Scientist: The target is a DUF4145 domain-containing protein from unclassified Betaproteobacteria.

Target sequence: MRSAQNTGSRGVFGDMASLLKHLPHHQEPTALILLKGHLLVEELLRGYIDRKLPNPTAFKHDQFLFAKILMLCRALTPPNVKSWAFDAAKKLNDVRNEIAHELDSPKVKSKLENFISLVEQHAKKSVFPPKERGEARLYMAISDLHNELVHVLHAKES

Starting nanobody, numbered sequentially: QVQLQESGGGLVQAGGSLRLSCAASGITISTAPIAWYRQTPGKQRERIAIIIPGLGIYYVDSVKGRFTISRDDAKNTMYLQMNSLIPEDTAVYYCNLQYPGERGLLNFWGRGTQVTVSS

A model of the two together, with the target as the first chain:
Amino acid sequence: MRSAQNTGSRGVFGDMASLLKHLPHHQEPTALILLKGHLLVEELLRGYIDRKLPNPTAFKHDQFLFAKILMLCRALTPPNVKSWAFDAAKKLNDVRNEIAHELDSPKVKSKLENFISLVEQHAKKSVFPPKERGEARLYMAISDLHNELVHVLHAKES
Amino acid sequence: QVQLQESGGGLVQAGGSLRLSCAASGITISTAPIAWYRQTPGKQRERIAIIIPGLGIYYVDSVKGRFTISRDDAKNTMYLQMNSLIPEDTAVYYCNLQYPGERGLLNFWGRGTQVTVSS
């Protein structure tokens, strides 16, 4: 699973970077961007749980995968706080799971577009790369999602 | 400590040019996305130009062909060359560096520099 077995360290992200350096010719820029982006979003969500729960160690959130963590974050957020960010995070996880099953799956392309277009439709940023620059589009979609989650999850701290 | 400092703003006549500079200290800019934003009173900050290392350079349509984002790695400084300025370009301009750290996506911002374009 992850190298962060209750250590709470940076090992998962650092280990991924080290591992990917050993894949000559075969680093898929899309896959790298997606995996790093998914990890960054996951860390934000787990941090939110740690701040919102009175006794977060009782929950043992390291025993739950992204989908369950996202569900709890949604439940901890007041219902009058409306945001596209939770739906986009779900779509990001769907793409990541599809790649884990089959890197070349035709579903990866469609799920990737579903994620990116949802973020582009709702983000208030005015700069979007053209459709043929898919890696840049993905990077910016993850960045915009991350920024929106920071706003939603830290309401007054930004 | 990471610090970004903008300079080069000011008053300029329509049709004129300005070059904004943003010197970074405490962090190397060559491997991280760098961007320029602008904000007018009462509006949200708008990302108008970005360099994503390895993935390209992108502009909002309203500044394409007129503005150029660049960097000088030796001086650890990013730039925005602004040509053919129009009154609608009047805003506070902010430089931004986005760094994927171990604990999340870190955004570093400059203090902002005013650009005023008179008709």

Every structure and binding outcome here is computed rather than measured.

Does changing the binder with Gln98→Leu/Gly104→Lys weaken the interaction?

Colleague: No, it is predicted to tighten greatly, making this the best design so far. In CDR3, Leu98 packs against the target's Tyr139 and Ser143, where glutamine made hydrogen bonds. Lys104 reaches further than glycine, lying against target Leu39 and forming a salt bridge with Glu43. The binder also repositions, and neither change can be credited alone.

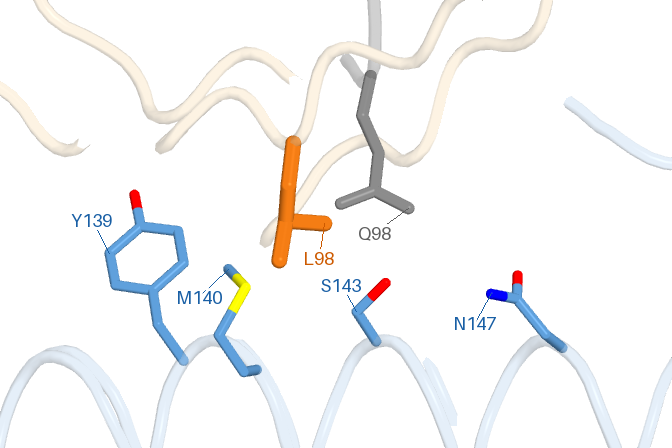
Gln98→Leu near target Tyr139, Met140, Ser143 and Asn147, with the old side chain gray, the new one orange and target residues blue. The close-ups each come from a single predicted structure, whose polar contacts are dashed; the discussion ignores those that don't recur across predictions.

Scientist: Can you tell me whether adding Tyr59→Arg/Glu102→Tyr damages the interface?

Colleague: Yes, predicted binding suffers. Position 59 only grazes target Val127 either way, and Tyr102 only brushes target Lys21 and Lys36. Removing a negative charge near those lysines may hurt, but the contacts give no clear explanation.

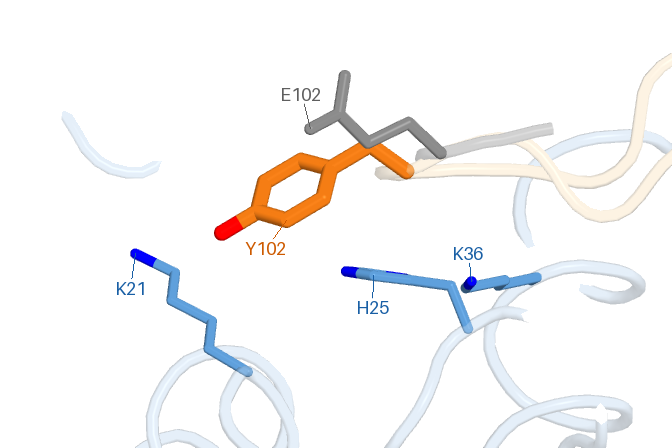
Glu102→Tyr with target Lys21, His25 and Lys36.

Scientist: Would Gly101→Ala bind better or worse than the best design so far?

Colleague: Worse, in the prediction. The backbone hydrogen bond to target Lys36 survives, but the binder's Arg103 loses its salt bridge to target Glu43. Glycine may allow a CDR3 shape that even a methyl group disturbs.

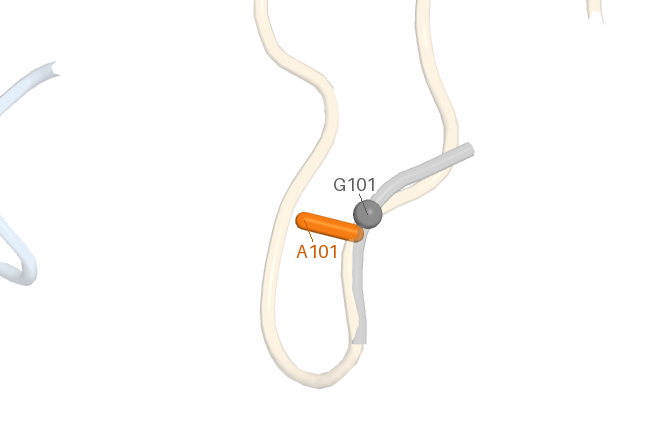
Gly101→Ala, with no target residue close enough to be drawn.

Scientist: Does the Pro33→Glu/Tyr59→Val mutant bind more tightly?

Colleague: No, it is expected to bind far less tightly. Pro33, in CDR1, rests on target Tyr139 and Met140, whereas glutamate keeps only Tyr139. Val59 remains marginal. A charge may suit that hydrophobic patch poorly, though the changes aren't separated.

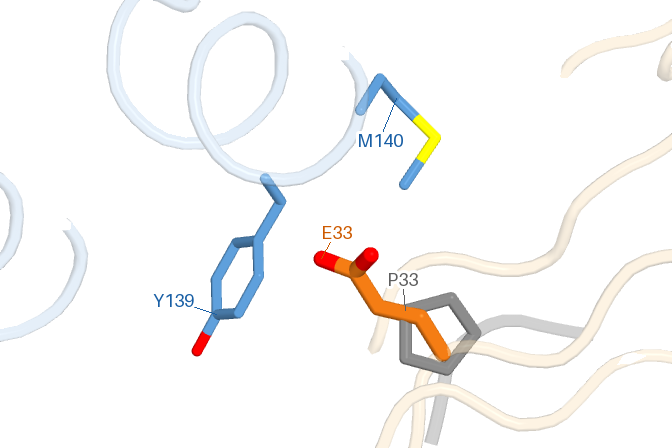
Pro33→Glu beside target Tyr139 and Met140.

Scientist: Summarise what Tyr58→Arg does to binding.

Colleague: It reduces predicted binding. In CDR2, Tyr58 lies against Pro130 in a target loop. Arginine keeps that contact, adds Pro129 and hydrogen-bonds to the target's Phe128 backbone. Those gains don't explain the decline; perhaps an aromatic ring suits proline better than a flexible, charged chain.

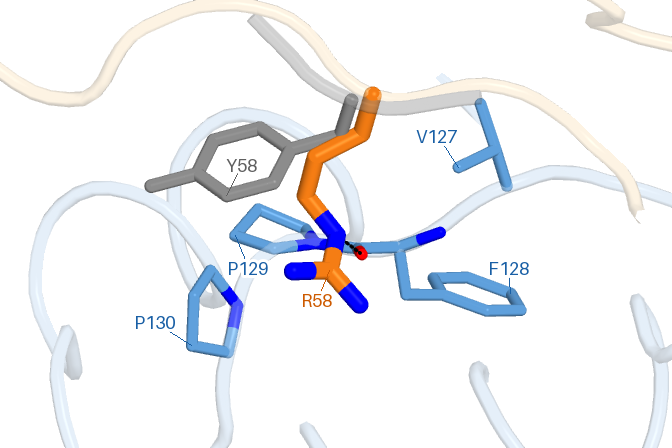
Tyr58→Arg against target Val127, Phe128, Pro129 and Pro130.

Scientist: Does Pro100→Val/Lys104→Val weaken the interaction?

Colleague: Yes, the prediction is weaker. Pro100 packed against target Tyr139, which valine scarcely reaches. Val104 gives up the lysine's contact with target Leu39 and salt bridge to Glu43, and the binder shifts. Either change could be responsible.

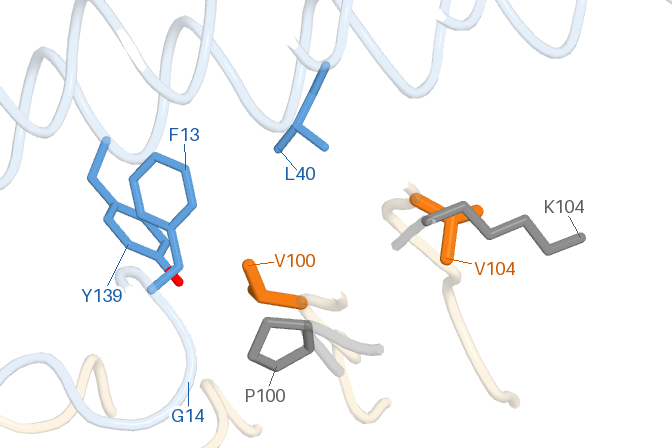
Pro100→Val/Lys104→Val with target Phe13, Gly14, Leu40 and Tyr139, the old binder overlaid on the new pose.

Scientist: Does Leu98→Glu damage the interface?

Colleague: No, it likely benefits binding, and becomes the best design so far, with Lys104 retained. Glutamate hydrogen-bonds to target Tyr139 and Ser143, where leucine only packed. Their hydroxyl groups plausibly welcome a carboxylate. The binder resettles too, its framework Arg47 gaining hydrogen bonds to target Ser143 and the Lys125 backbone.

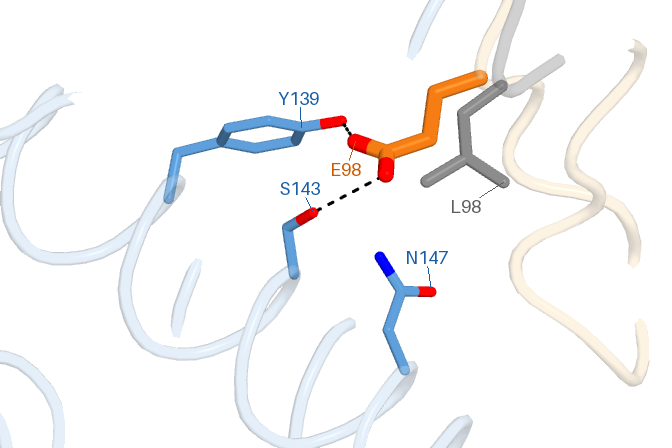
Leu98→Glu with target Tyr139, Ser143 and Asn147, the old binder overlaid on the new pose.

Scientist: Would Gly101→Leu/Lys104→Thr bind better or worse than that?

Colleague: Worse, as modelled. Leu101 loses the backbone hydrogen bond to target Lys36, and binder Glu102 loses a salt bridge to target Arg10. Lys104 is already only skimming target Leu40 and His146 in the Glu98 design, and threonine is similarly marginal. That suggests position 101 matters more, without isolating it.

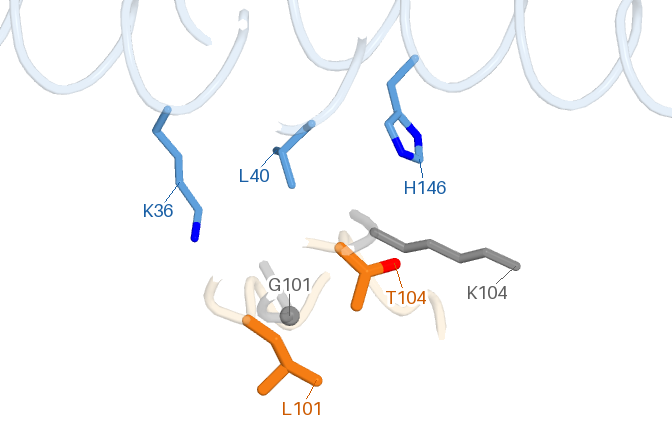
Gly101→Leu/Lys104→Thr near target Lys36, Leu40 and His146.

Scientist: Does Pro33→Phe bind more tightly?

Colleague: No, predicted binding is far weaker. Phenylalanine still contacts target Tyr139, but the binder moves, and its Arg47 loses the hydrogen bond to target Ser143. Hydrophobicity alone seems insufficient here; proline's compact, rigid ring may be what fits.

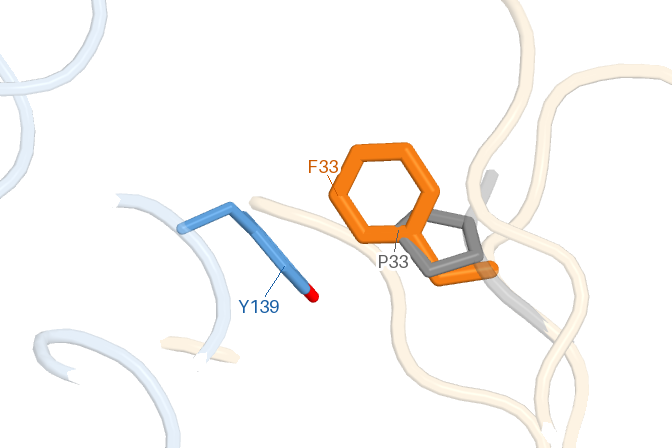
Pro33→Phe beside target Tyr139.

Scientist: What is the consequence of Ala32→Asn/Pro100→Val?

Colleague: Enhanced binding is predicted, so this is now the best design so far. Ala32 grazed target Ala17, while asparagine has no stable partner. Pro100 rested on target Met16; valine lightly touches target Lys36, Leu40 and Tyr139 as the pose adjusts. These contacts don't explain the gain. Val100 also appeared in a weaker mutant, so its value may depend on context.

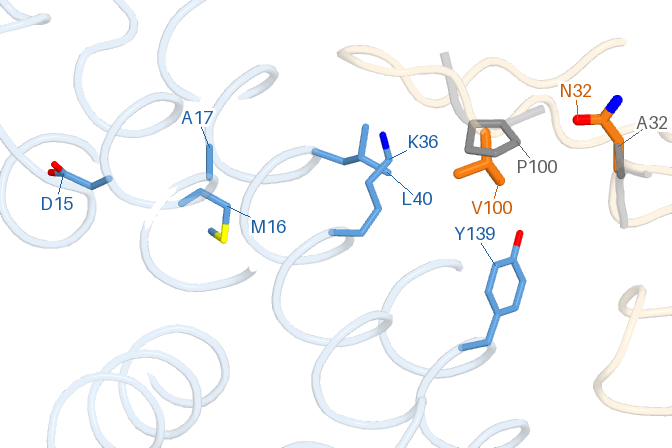
Ala32→Asn/Pro100→Val with target Asp15, Met16, Ala17, Lys36, Leu40 and Tyr139.

Scientist: Does adding Glu98→Ser/Gly101→Tyr weaken the interaction?

Colleague: Yes, severely, according to the prediction. Serine seems too short to keep the hydrogen bonds to target Tyr139 and Ser143. Tyr101 trades the backbone bond to target Lys36 for contact with target Gln5. The binder shifts, and its Arg103 loses the salt bridge to target Glu43.

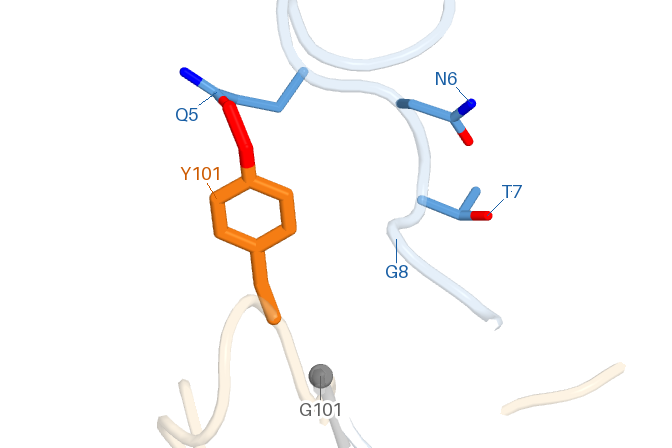
Gly101→Tyr near target Gln5, Asn6, Thr7 and Gly8, the old binder overlaid on the new pose.

Scientist: Can you tell me whether Ile50→Leu/Leu105→Val damages the interface?

Colleague: Yes, predicted binding suffers badly, and no reliable binding arrangement emerges. Ile50 in CDR2 sat against target Val127 and Met140, and Leu105 in CDR3 against target Leu40 and His146. Both replacements stay hydrophobic, so shape may matter at one or both sites.

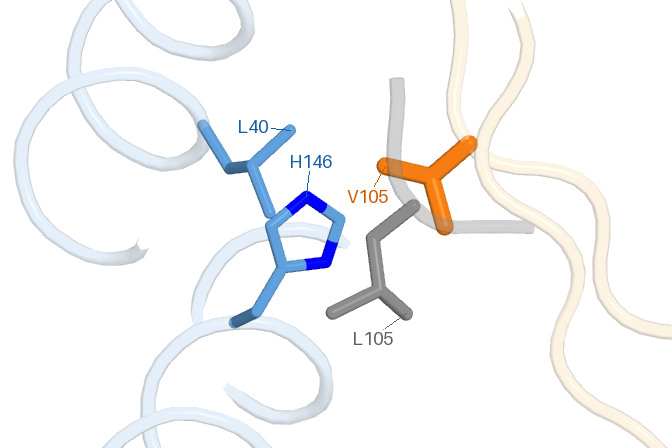
Leu105→Val with target Leu40 and His146, the mutant overlaid on the earlier design's pose.

Scientist: Would Ile50→Val/Tyr58→Arg bind better or worse?

Colleague: Far worse, by prediction. The shorter Val50 loses hold of target Val127 and Met140. Tyr58 by now covers target Pro129, Pro130, Arg133 and Ala136, whereas arginine lies against Phe128 and Pro129. The binder shifts as well. Arg58 was unfavorable alone earlier, so valine needn't bear all the blame.

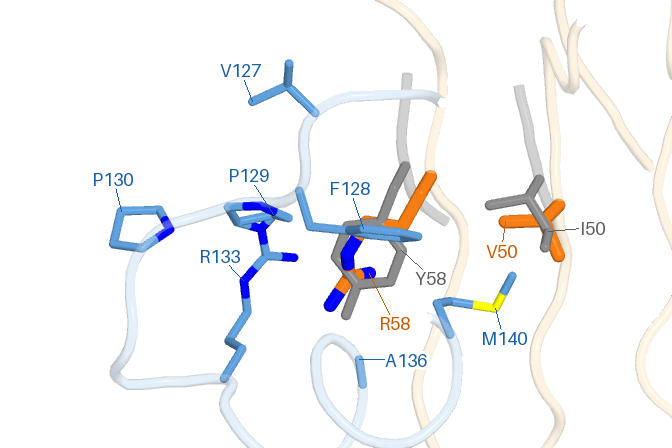
Ile50→Val/Tyr58→Arg with target Val127, Phe128, Pro129, Pro130, Arg133, Ala136 and Met140.

Scientist: Does Leu55→Asn bind more tightly?

Colleague: No, less tightly in the model. Leu55, in CDR2, packs on the target helix at Glu135 and Ala136. Asn55 instead makes a backbone hydrogen bond to target Arg133, which apparently doesn't make up for the lost nonpolar contact.

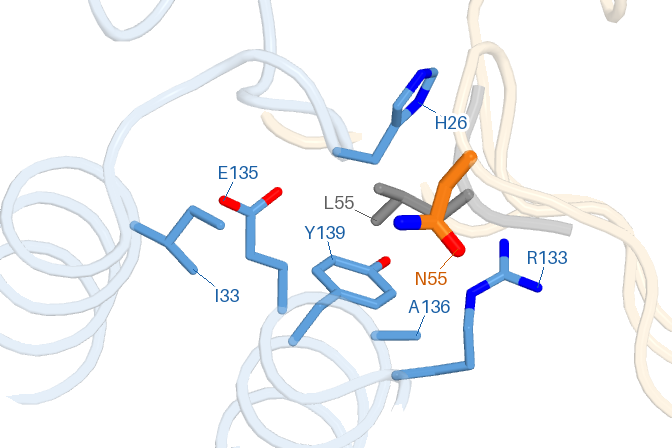
Leu55→Asn among target His26, Ile33, Arg133, Glu135, Ala136 and Tyr139.

Scientist: Summarise the effect of Tyr59→Val/Gly101→Asp.

Colleague: Predicted binding is reduced. Position 59 still only brushes target Val127. Asp101 loses the backbone bond to target Lys36, and binder Arg47 loses its bonds to target Lys125 and Ser143 as the pose moves. This fits a preference for glycine at 101, though Val59 may contribute.

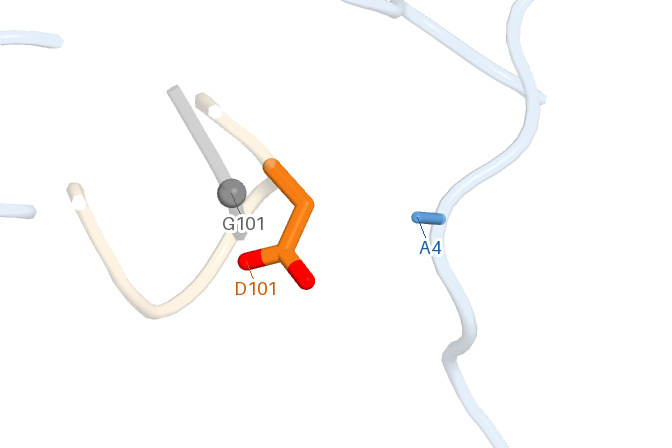
Gly101→Asp near target Ala4, the old binder overlaid on the new pose.

Scientist: Does Leu55→Gly/Tyr58→Ser weaken the interaction?

Colleague: Yes, the predicted loss is large, with no dependable placement on the target. Both changes strip bulk from CDR2, probably removing much of its grip on the target from Pro129 to Ala136.

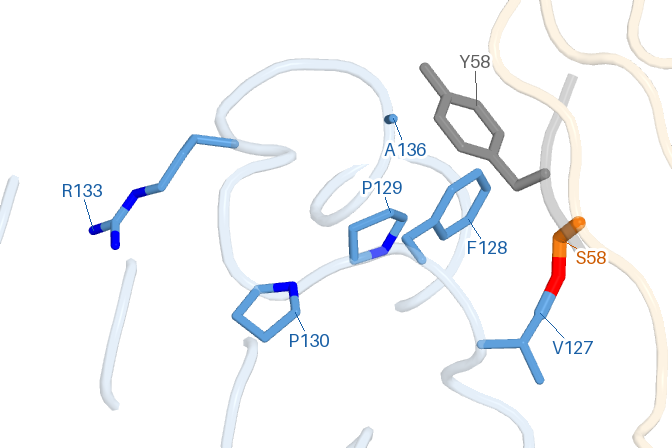
Tyr58→Ser with target Val127, Phe128, Pro129, Pro130, Arg133 and Ala136.

Scientist: Which design is best overall?

Colleague: The one carrying Ala32→Asn/Gln98→Glu/Pro100→Val/Gly104→Lys relative to the start. It is predicted to bind far better than the starting nanobody, with a confidently modelled interface.

Its sequence: QVQLQESGGGLVQAGGSLRLSCAASGITISTNPIAWYRQTPGKQRERIAIIIPGLGIYYVDSVKGRFTISRDDAKNTMYLQMNSLIPEDTAVYYCNLEYVGERKLLNFWGRGTQVTVSS

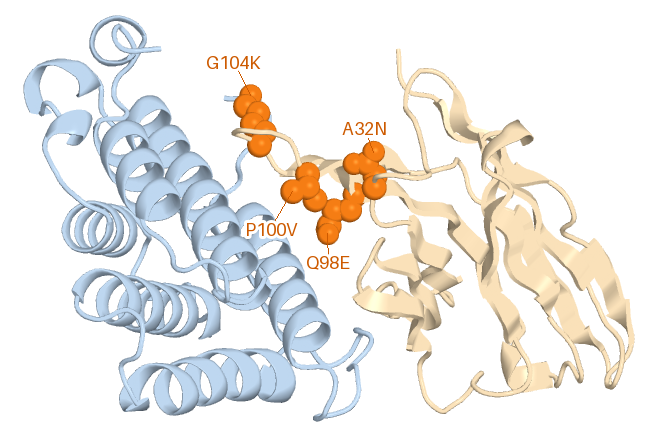
The whole final complex, target pale blue and binder pale orange, with side chains that differ from the start as orange spheres.

Scientist: What does this target want from a binder?

Colleague: The predictions favor well-fitted nonpolar side chains over the target's helix around Tyr139 and Met140 and the preceding loop. On the binder, that means compact Pro33, Ile50 and Ile52, Leu55 against target Ala136, and aromatic Tyr58 over the target's prolines.

Alongside, they favor polar partners with enough reach, especially binder Glu98 for target Tyr139 and Ser143. Binder Arg47 pairs with target Asp144, Arg103 with target Glu43, and Asn107 with target Asn147, though those positions were never varied. In CDR3, they favor Gly101, whose backbone meets target Lys36, and Leu105 against target Leu40 and His146. The individual worth of binder Asn32, Val100 and Lys104 remains uncertain.

The predictions disfavor bulk at binder position 33, a side chain at 101, and polar or charged replacements such as Asn55 and Arg58, even when these add a hydrogen bond. Trimming or reshaping the hydrophobic residues at 50 and 105 also looks risky, although those changes were only tried in combination.